Client: The target is a transposase IS200-like domain-containing protein from Bacteroidota.

Target sequence: MGLKNKISEGHTYFLTMTVVDWVDVFTRPMYKTIIIDSLRYCQKEKGLEIYAWVLMTNHLHLLASATEGYNLSDILRDFKKFTSKKIVETVVKETESRKQWMLYRFNYHGFWHPKNQQFKFWQDGNEAKEIHSNDFLFQKLHYIHDNPVRAGIVEFPEEYLYSSARTYVGKKGLIDVIVV

Starting binder: NDEEMRKELIALFKYLIEKYKDNPLAQFLLKFEKYNLEVEGADPQETGEILEAIMKMFGDEEGIALTRRIRQ

Consultant: All structures and binding effects here, however believable, are computed rather than measured.

Client: If the binder gets Phe32→Tyr + Ile54→Arg, would you call the predicted result stronger or weaker?

Consultant: Much weaker, so the starting design remains the current lead. Phe32, in helix 2, rests against the target's Lys85, Gln118 and Phe119, while Ile54, in helix 3, only grazes the target's Val92. The candidate has no reliable binding pose. Burying a hydroxyl or a charge could be costly, but the two effects cannot be separated.

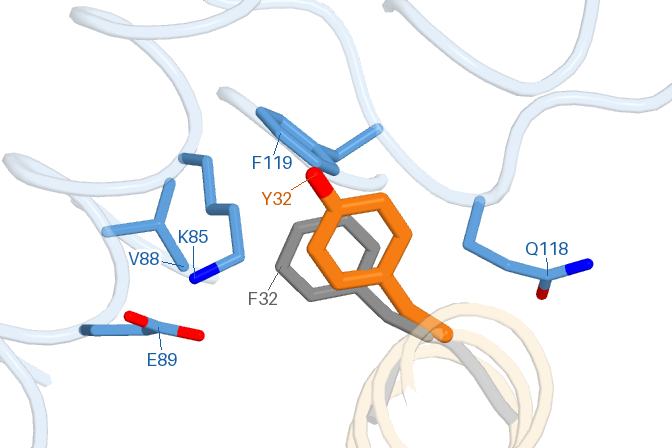
Phe32→Tyr overlaid on the earlier pose near target Lys85, Gln118 and Phe119, with the old side chain gray, the new one orange and target residues blue. These views use one predicted model apiece and draw its polar contacts as dashes; some don't hold up in repeat predictions, and the text doesn't count them.

Client: Is Val39→Glu bad news for binding?

Consultant: No, the prediction is neutral, and the current lead stays. Neither side chain at this helix 2 position keeps in touch with the target, which probably explains the indifference.

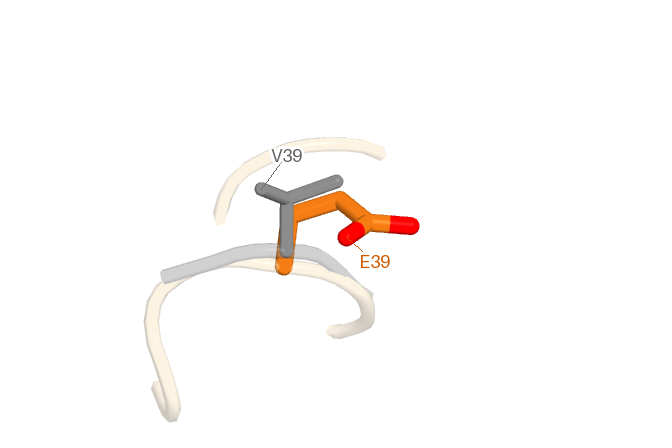
Val39→Glu, with no target residue near enough to show.

Client: Should we consider Ala42→Asp a downgrade from the current lead?

Consultant: No, a predicted upgrade, and it becomes the current lead. Ala42 sits in a binder loop with no lasting target contact. Aspartate forms a salt bridge with the target's Lys85, apparently gaining more than it loses by lying near the target's negative Glu89.

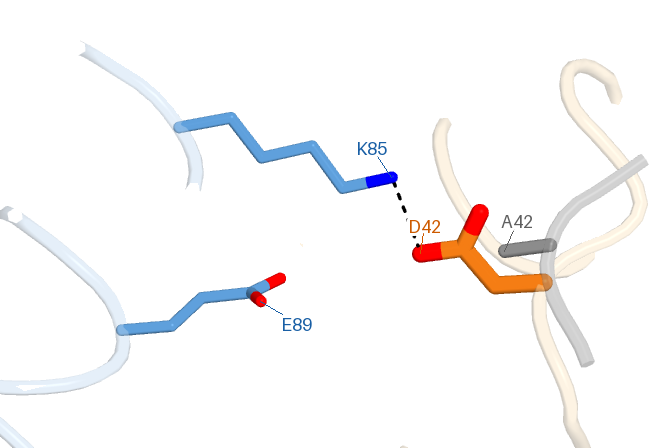
Ala42→Asp with target Lys85 and Glu89.

Client: Will the target be bound less tightly after Glu33→Arg?

Consultant: Yes, far less tightly in the prediction, so we keep Glu33. This helix 2 residue lies against the target's Glu89 despite their matching charges. A positive replacement looks attractive, yet arginine leaves no dependable pose. The contacts do not explain why.

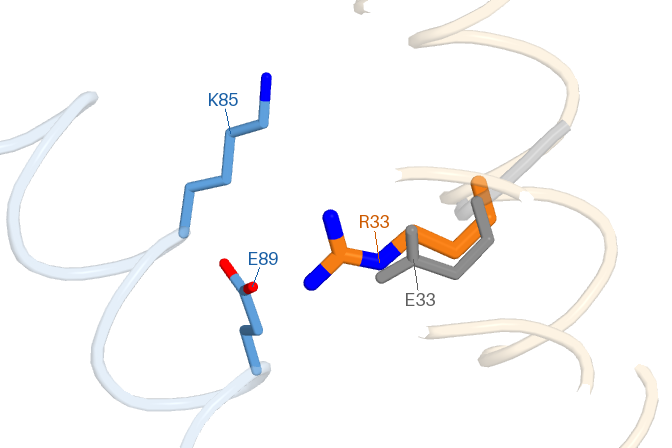
Glu33→Arg with target Lys85 and Glu89.

Client: Would Phe32→Ile + Glu40→Lys make a stronger or weaker binder?

Consultant: A much weaker one, as modelled, and both mutations are dropped. In helix 2, Phe32 leans on the target's Lys85 and Phe119, and Glu40 pairs with the target's Lys81. No convincing pose survives. Removing an aromatic ring or turning an attraction into a repulsion could each be responsible.

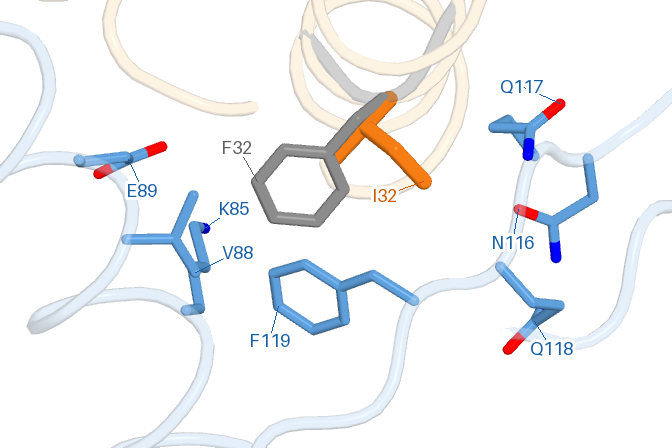
Phe32→Ile overlaid on the earlier pose near target Lys85, Val88 and Phe119.

Client: Does Asp42→Gly spell trouble for binding?

Consultant: Yes, predicted binding suffers, so Asp42 stays. Glycine gives up the salt bridge to the target's Lys85 and makes no stable contact instead. Since aspartate also beats alanine, its negative charge is probably what helps in this loop.

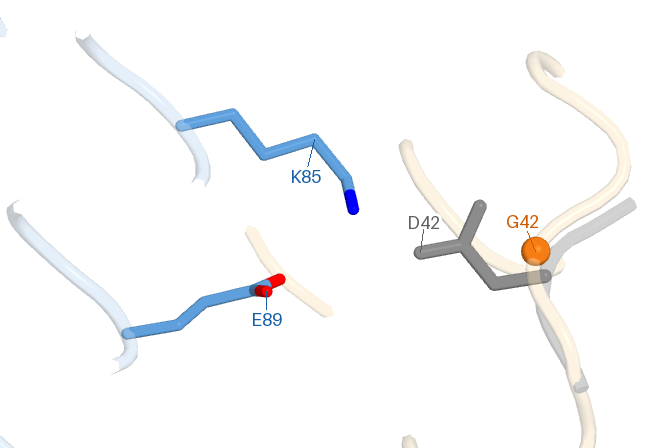
Asp42→Gly with target Lys85 and Glu89.

Client: Is the Glu49→Gly candidate a step down from the current lead?

Consultant: No, essentially a lateral move in the prediction, and we do not adopt it. Glu49, in helix 3, forms a salt bridge with the target's Lys93, which glycine loses. Such pairs can be worth little when water competes for both charges, and that may apply here.

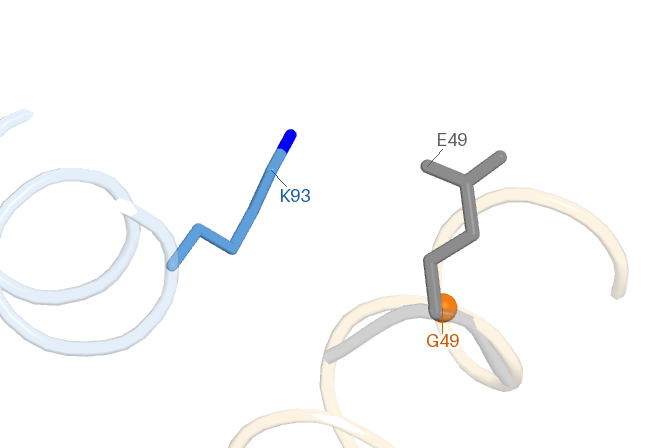
Glu49→Gly with target Lys93.

Client: Does the grip on the target loosen after Ile50→Val?

Consultant: Yes, a looser grip is predicted, so isoleucine stays. From helix 3 it packs against the target's Glu89 and Lys93, whose side chains have nonpolar stems beneath their charged tips. Valine, one carbon smaller, keeps only the Lys93 contact, suggesting that the extra reach matters.

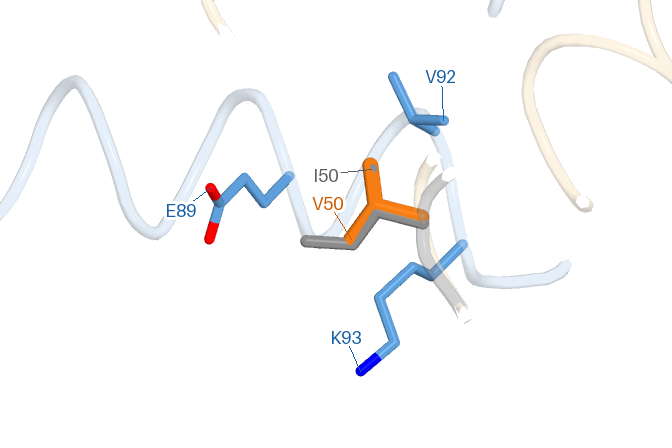
Ile50→Val with target Glu89, Val92 and Lys93.

Client: With Glu46→Gln, would you expect stronger or weaker binding?

Consultant: Neither; it is predicted to be comparable, and the current lead is unchanged. Glu46, in helix 3, pairs with the target's Lys86 but also sits near the target's Glu89. Neutral glutamine loses both the attraction and the repulsion, which may roughly cancel.

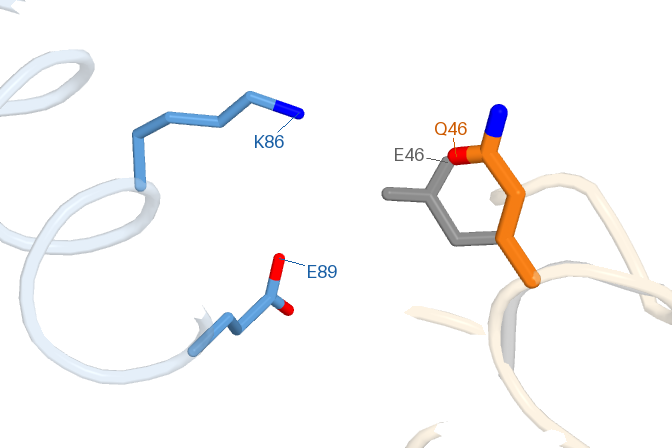
Glu46→Gln with target Lys86 and Glu89.

Client: Frankly, is Tyr35→Asp bad for binding?

Consultant: No, the computed result is about the same, and we leave it aside. Tyr35, in helix 2, touches the target's Asn116, whereas the shorter aspartate holds no contact. That touch seems to contribute little.

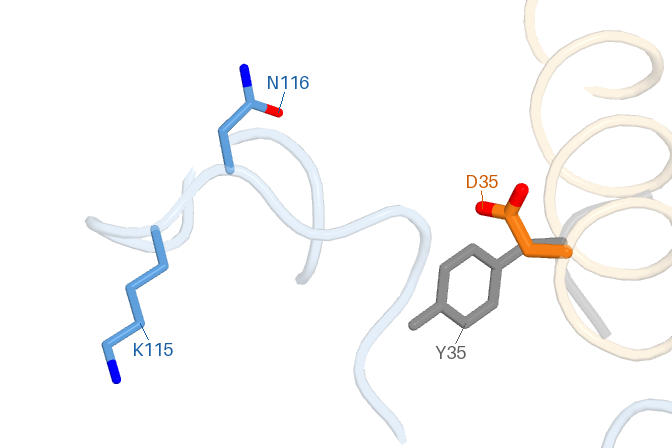
Tyr35→Asp with target Lys115 and Asn116.

Client: We would like to know whether Leu25→Gln + Asn36→Ser counts as a downgrade.

Consultant: Yes, a large predicted downgrade, so neither is kept. Both lie in helix 2, where Leu25 meets the target's Leu103 and Asn36 rests on the target's Lys85. The candidate lacks a trustworthy pose. Making a leucine contact polar is a plausible cause, though this pair cannot establish that.

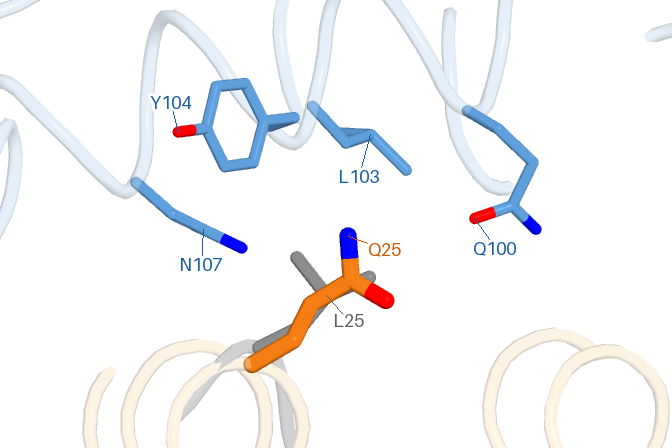
Leu25→Gln with target Gln100, Leu103, Tyr104 and Asn107.

Client: Is the target held less tightly after Leu25→Arg?

Consultant: Yes, far less tightly by prediction, and Leu25 stays. The contact with the target's Leu103 gives way to an uncertain pose, this time from a single mutation. Both candidates with a polar residue here fare badly, so that patch probably needs a nonpolar partner.

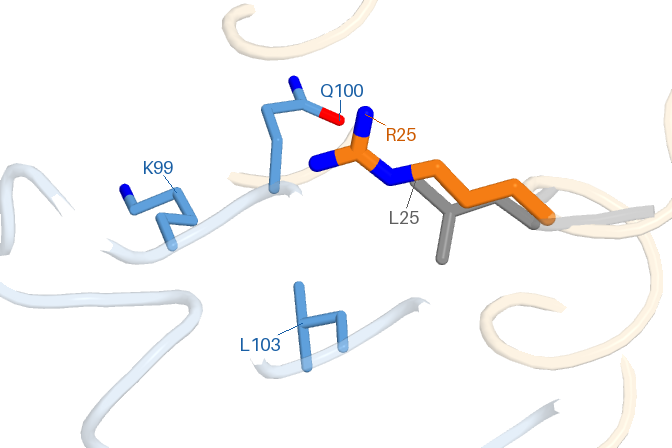
Leu25→Arg overlaid on the earlier pose near target Lys99, Gln100 and Leu103.

Client: If we make Glu33→Lys, is the binder stronger or weaker?

Consultant: Stronger, as predicted, and this becomes the current lead, with Asp42 retained. The repulsion from the target's Glu89 turns into a salt bridge. That seems to outweigh a new like-charge neighbor, the target's Lys85, and the loss of the binder's Asn36 contact with that lysine. Charge cannot be the whole story, given how arginine fares. Perhaps lysine's smaller tip fits where arginine's broad one does not.

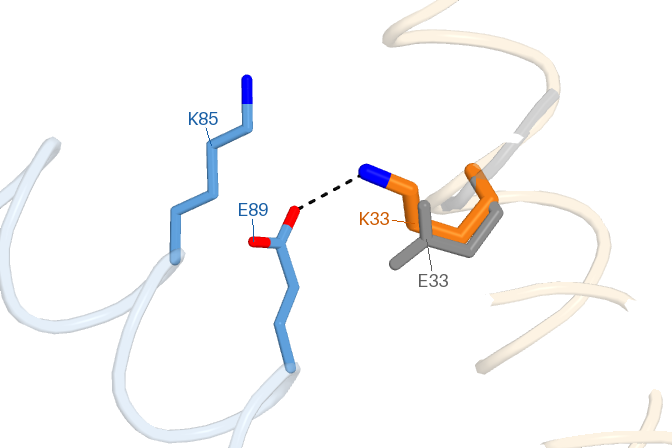
Glu33→Lys with target Lys85 and Glu89.

Client: Is Phe28→Lys + Met57→Tyr bad news for binding?

Consultant: Yes, predicted binding suffers badly, and we keep neither. Phe28, in helix 2, nestles among the target's Leu103, Asn107, Gln118 and Phe119. Met57, in helix 3, lies against the target's Val92, Lys99 and Leu103. With both replaced, no credible pose emerges. A charge in place of the ring, or a rigid ring in place of methionine, could disrupt this largely nonpolar packing.

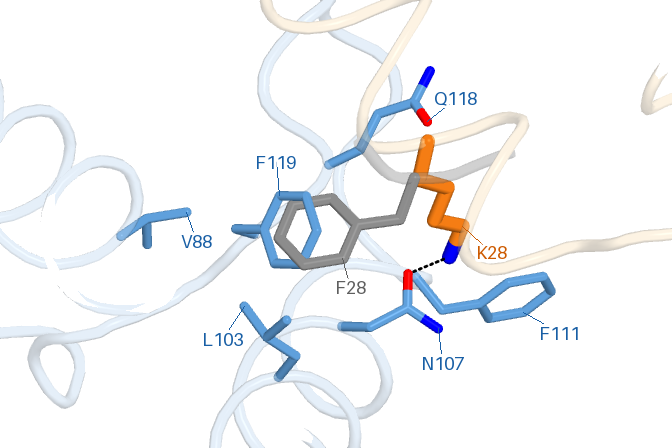
Phe28→Lys with target Leu103, Asn107, Gln118 and Phe119.

Client: Should Met57→Tyr alone be considered a downgrade?

Consultant: Yes, a predicted downgrade, though milder than the pair, and Met57 stays. Tyrosine keeps the target's Lys99 but loses Val92 and Leu103, while the binder's Phe32 picks up the target's Glu89. Flexible methionine probably follows this surface better. The comparison also suggests that Phe28→Lys adds damage of its own, at least alongside Tyr57.

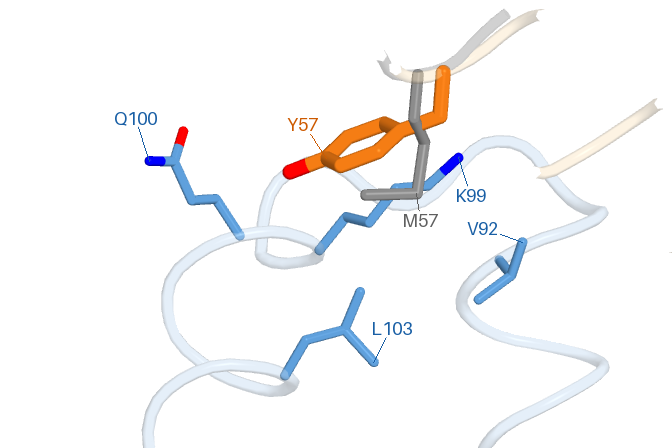
Met57→Tyr with target Val92, Lys99 and Leu103.

Client: Will binding be less tight after Phe32→Asp?

Consultant: Yes, it is predicted to be much less tight, so Phe32 remains. In the current lead its ring sits against the target's Lys85, Val88 and Phe119. Aspartate yields no reliable pose, presumably because a small, charged group cannot cover that surface. The other candidates that replace Phe32 agree, although each carries a second mutation.

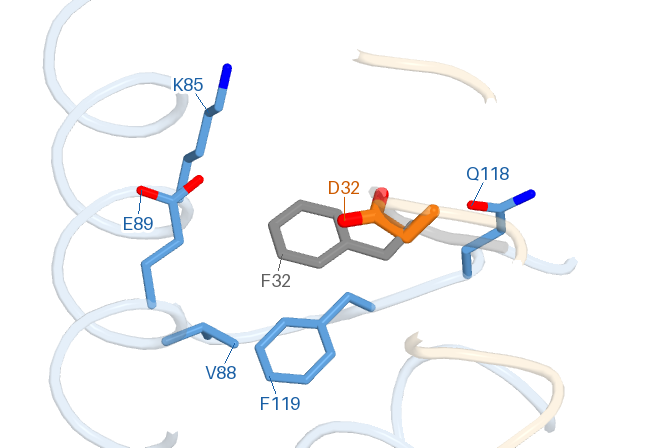
Phe32→Asp with target Lys85, Val88, Glu89 and Phe119.

Client: Would you call the result of Gly63→Ala + Leu66→Glu a stronger or weaker binder?

Consultant: Stronger in the prediction, so both carry into the current lead. These helix 4 positions have no persistent target contact before or after, leaving the gain unexplained by the interface. Alanine might steady the helix, or glutamate might suit a positively charged target, but neither can be credited individually.

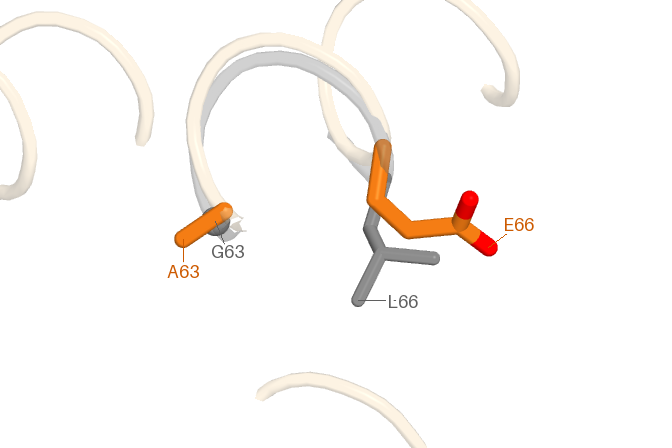
Gly63→Ala + Leu66→Glu, with no target residue near enough to show.

Client: Which design comes out best overall?

Consultant: The one carrying Glu33→Lys + Ala42→Asp + Gly63→Ala + Leu66→Glu. It is predicted to bind far better than the starting design, and its interface is modelled with confidence.

Final binder: NDEEMRKELIALFKYLIEKYKDNPLAQFLLKFKKYNLEVEGDDPQETGEILEAIMKMFGDEEAIAETRRIRQ

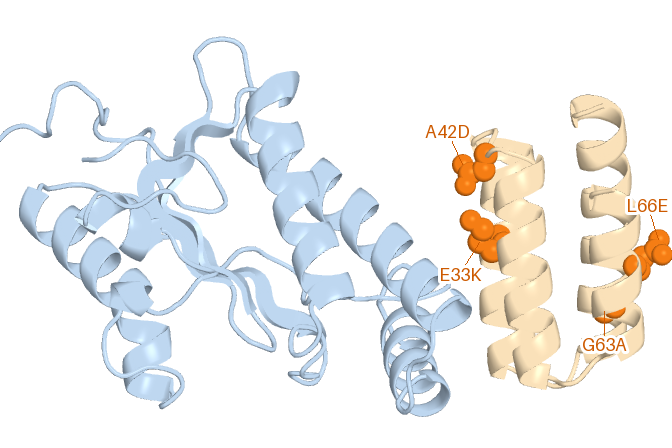
The final complex, with the target pale blue, the binder pale orange and side chains that differ from the start as orange spheres.

Client: So what does this target want from a binder?

Consultant: The predictions favor nonpolar packing from helices 2 and 3 over the target's Val88, Val92, Leu103 and Phe119. On the binder, that means leucine at 25, phenylalanine at 32 and probably at 28, and flexible methionine at 57, with isoleucine at 50 reaching the target's Glu89 and Lys93. Leu29 and Ala53 join this surface but are untested.

Around it, they favor specific charges: aspartate at binder position 42 for the target's Lys85, and lysine at 33 for the target's Glu89. The binder's Glu40 pairs with the target's Lys81 and Lys85, though its value is never isolated. Binder positions 35, 39, 46 and 49 tolerate the mutations tried, so not every salt bridge appears essential. Ala63 and Glu66 are favored together, away from the interface.

The predictions argue against putting charges into the binder's nonpolar patch, shortening Ile50, placing tyrosine at 57, or treating arginine as interchangeable with lysine at 33.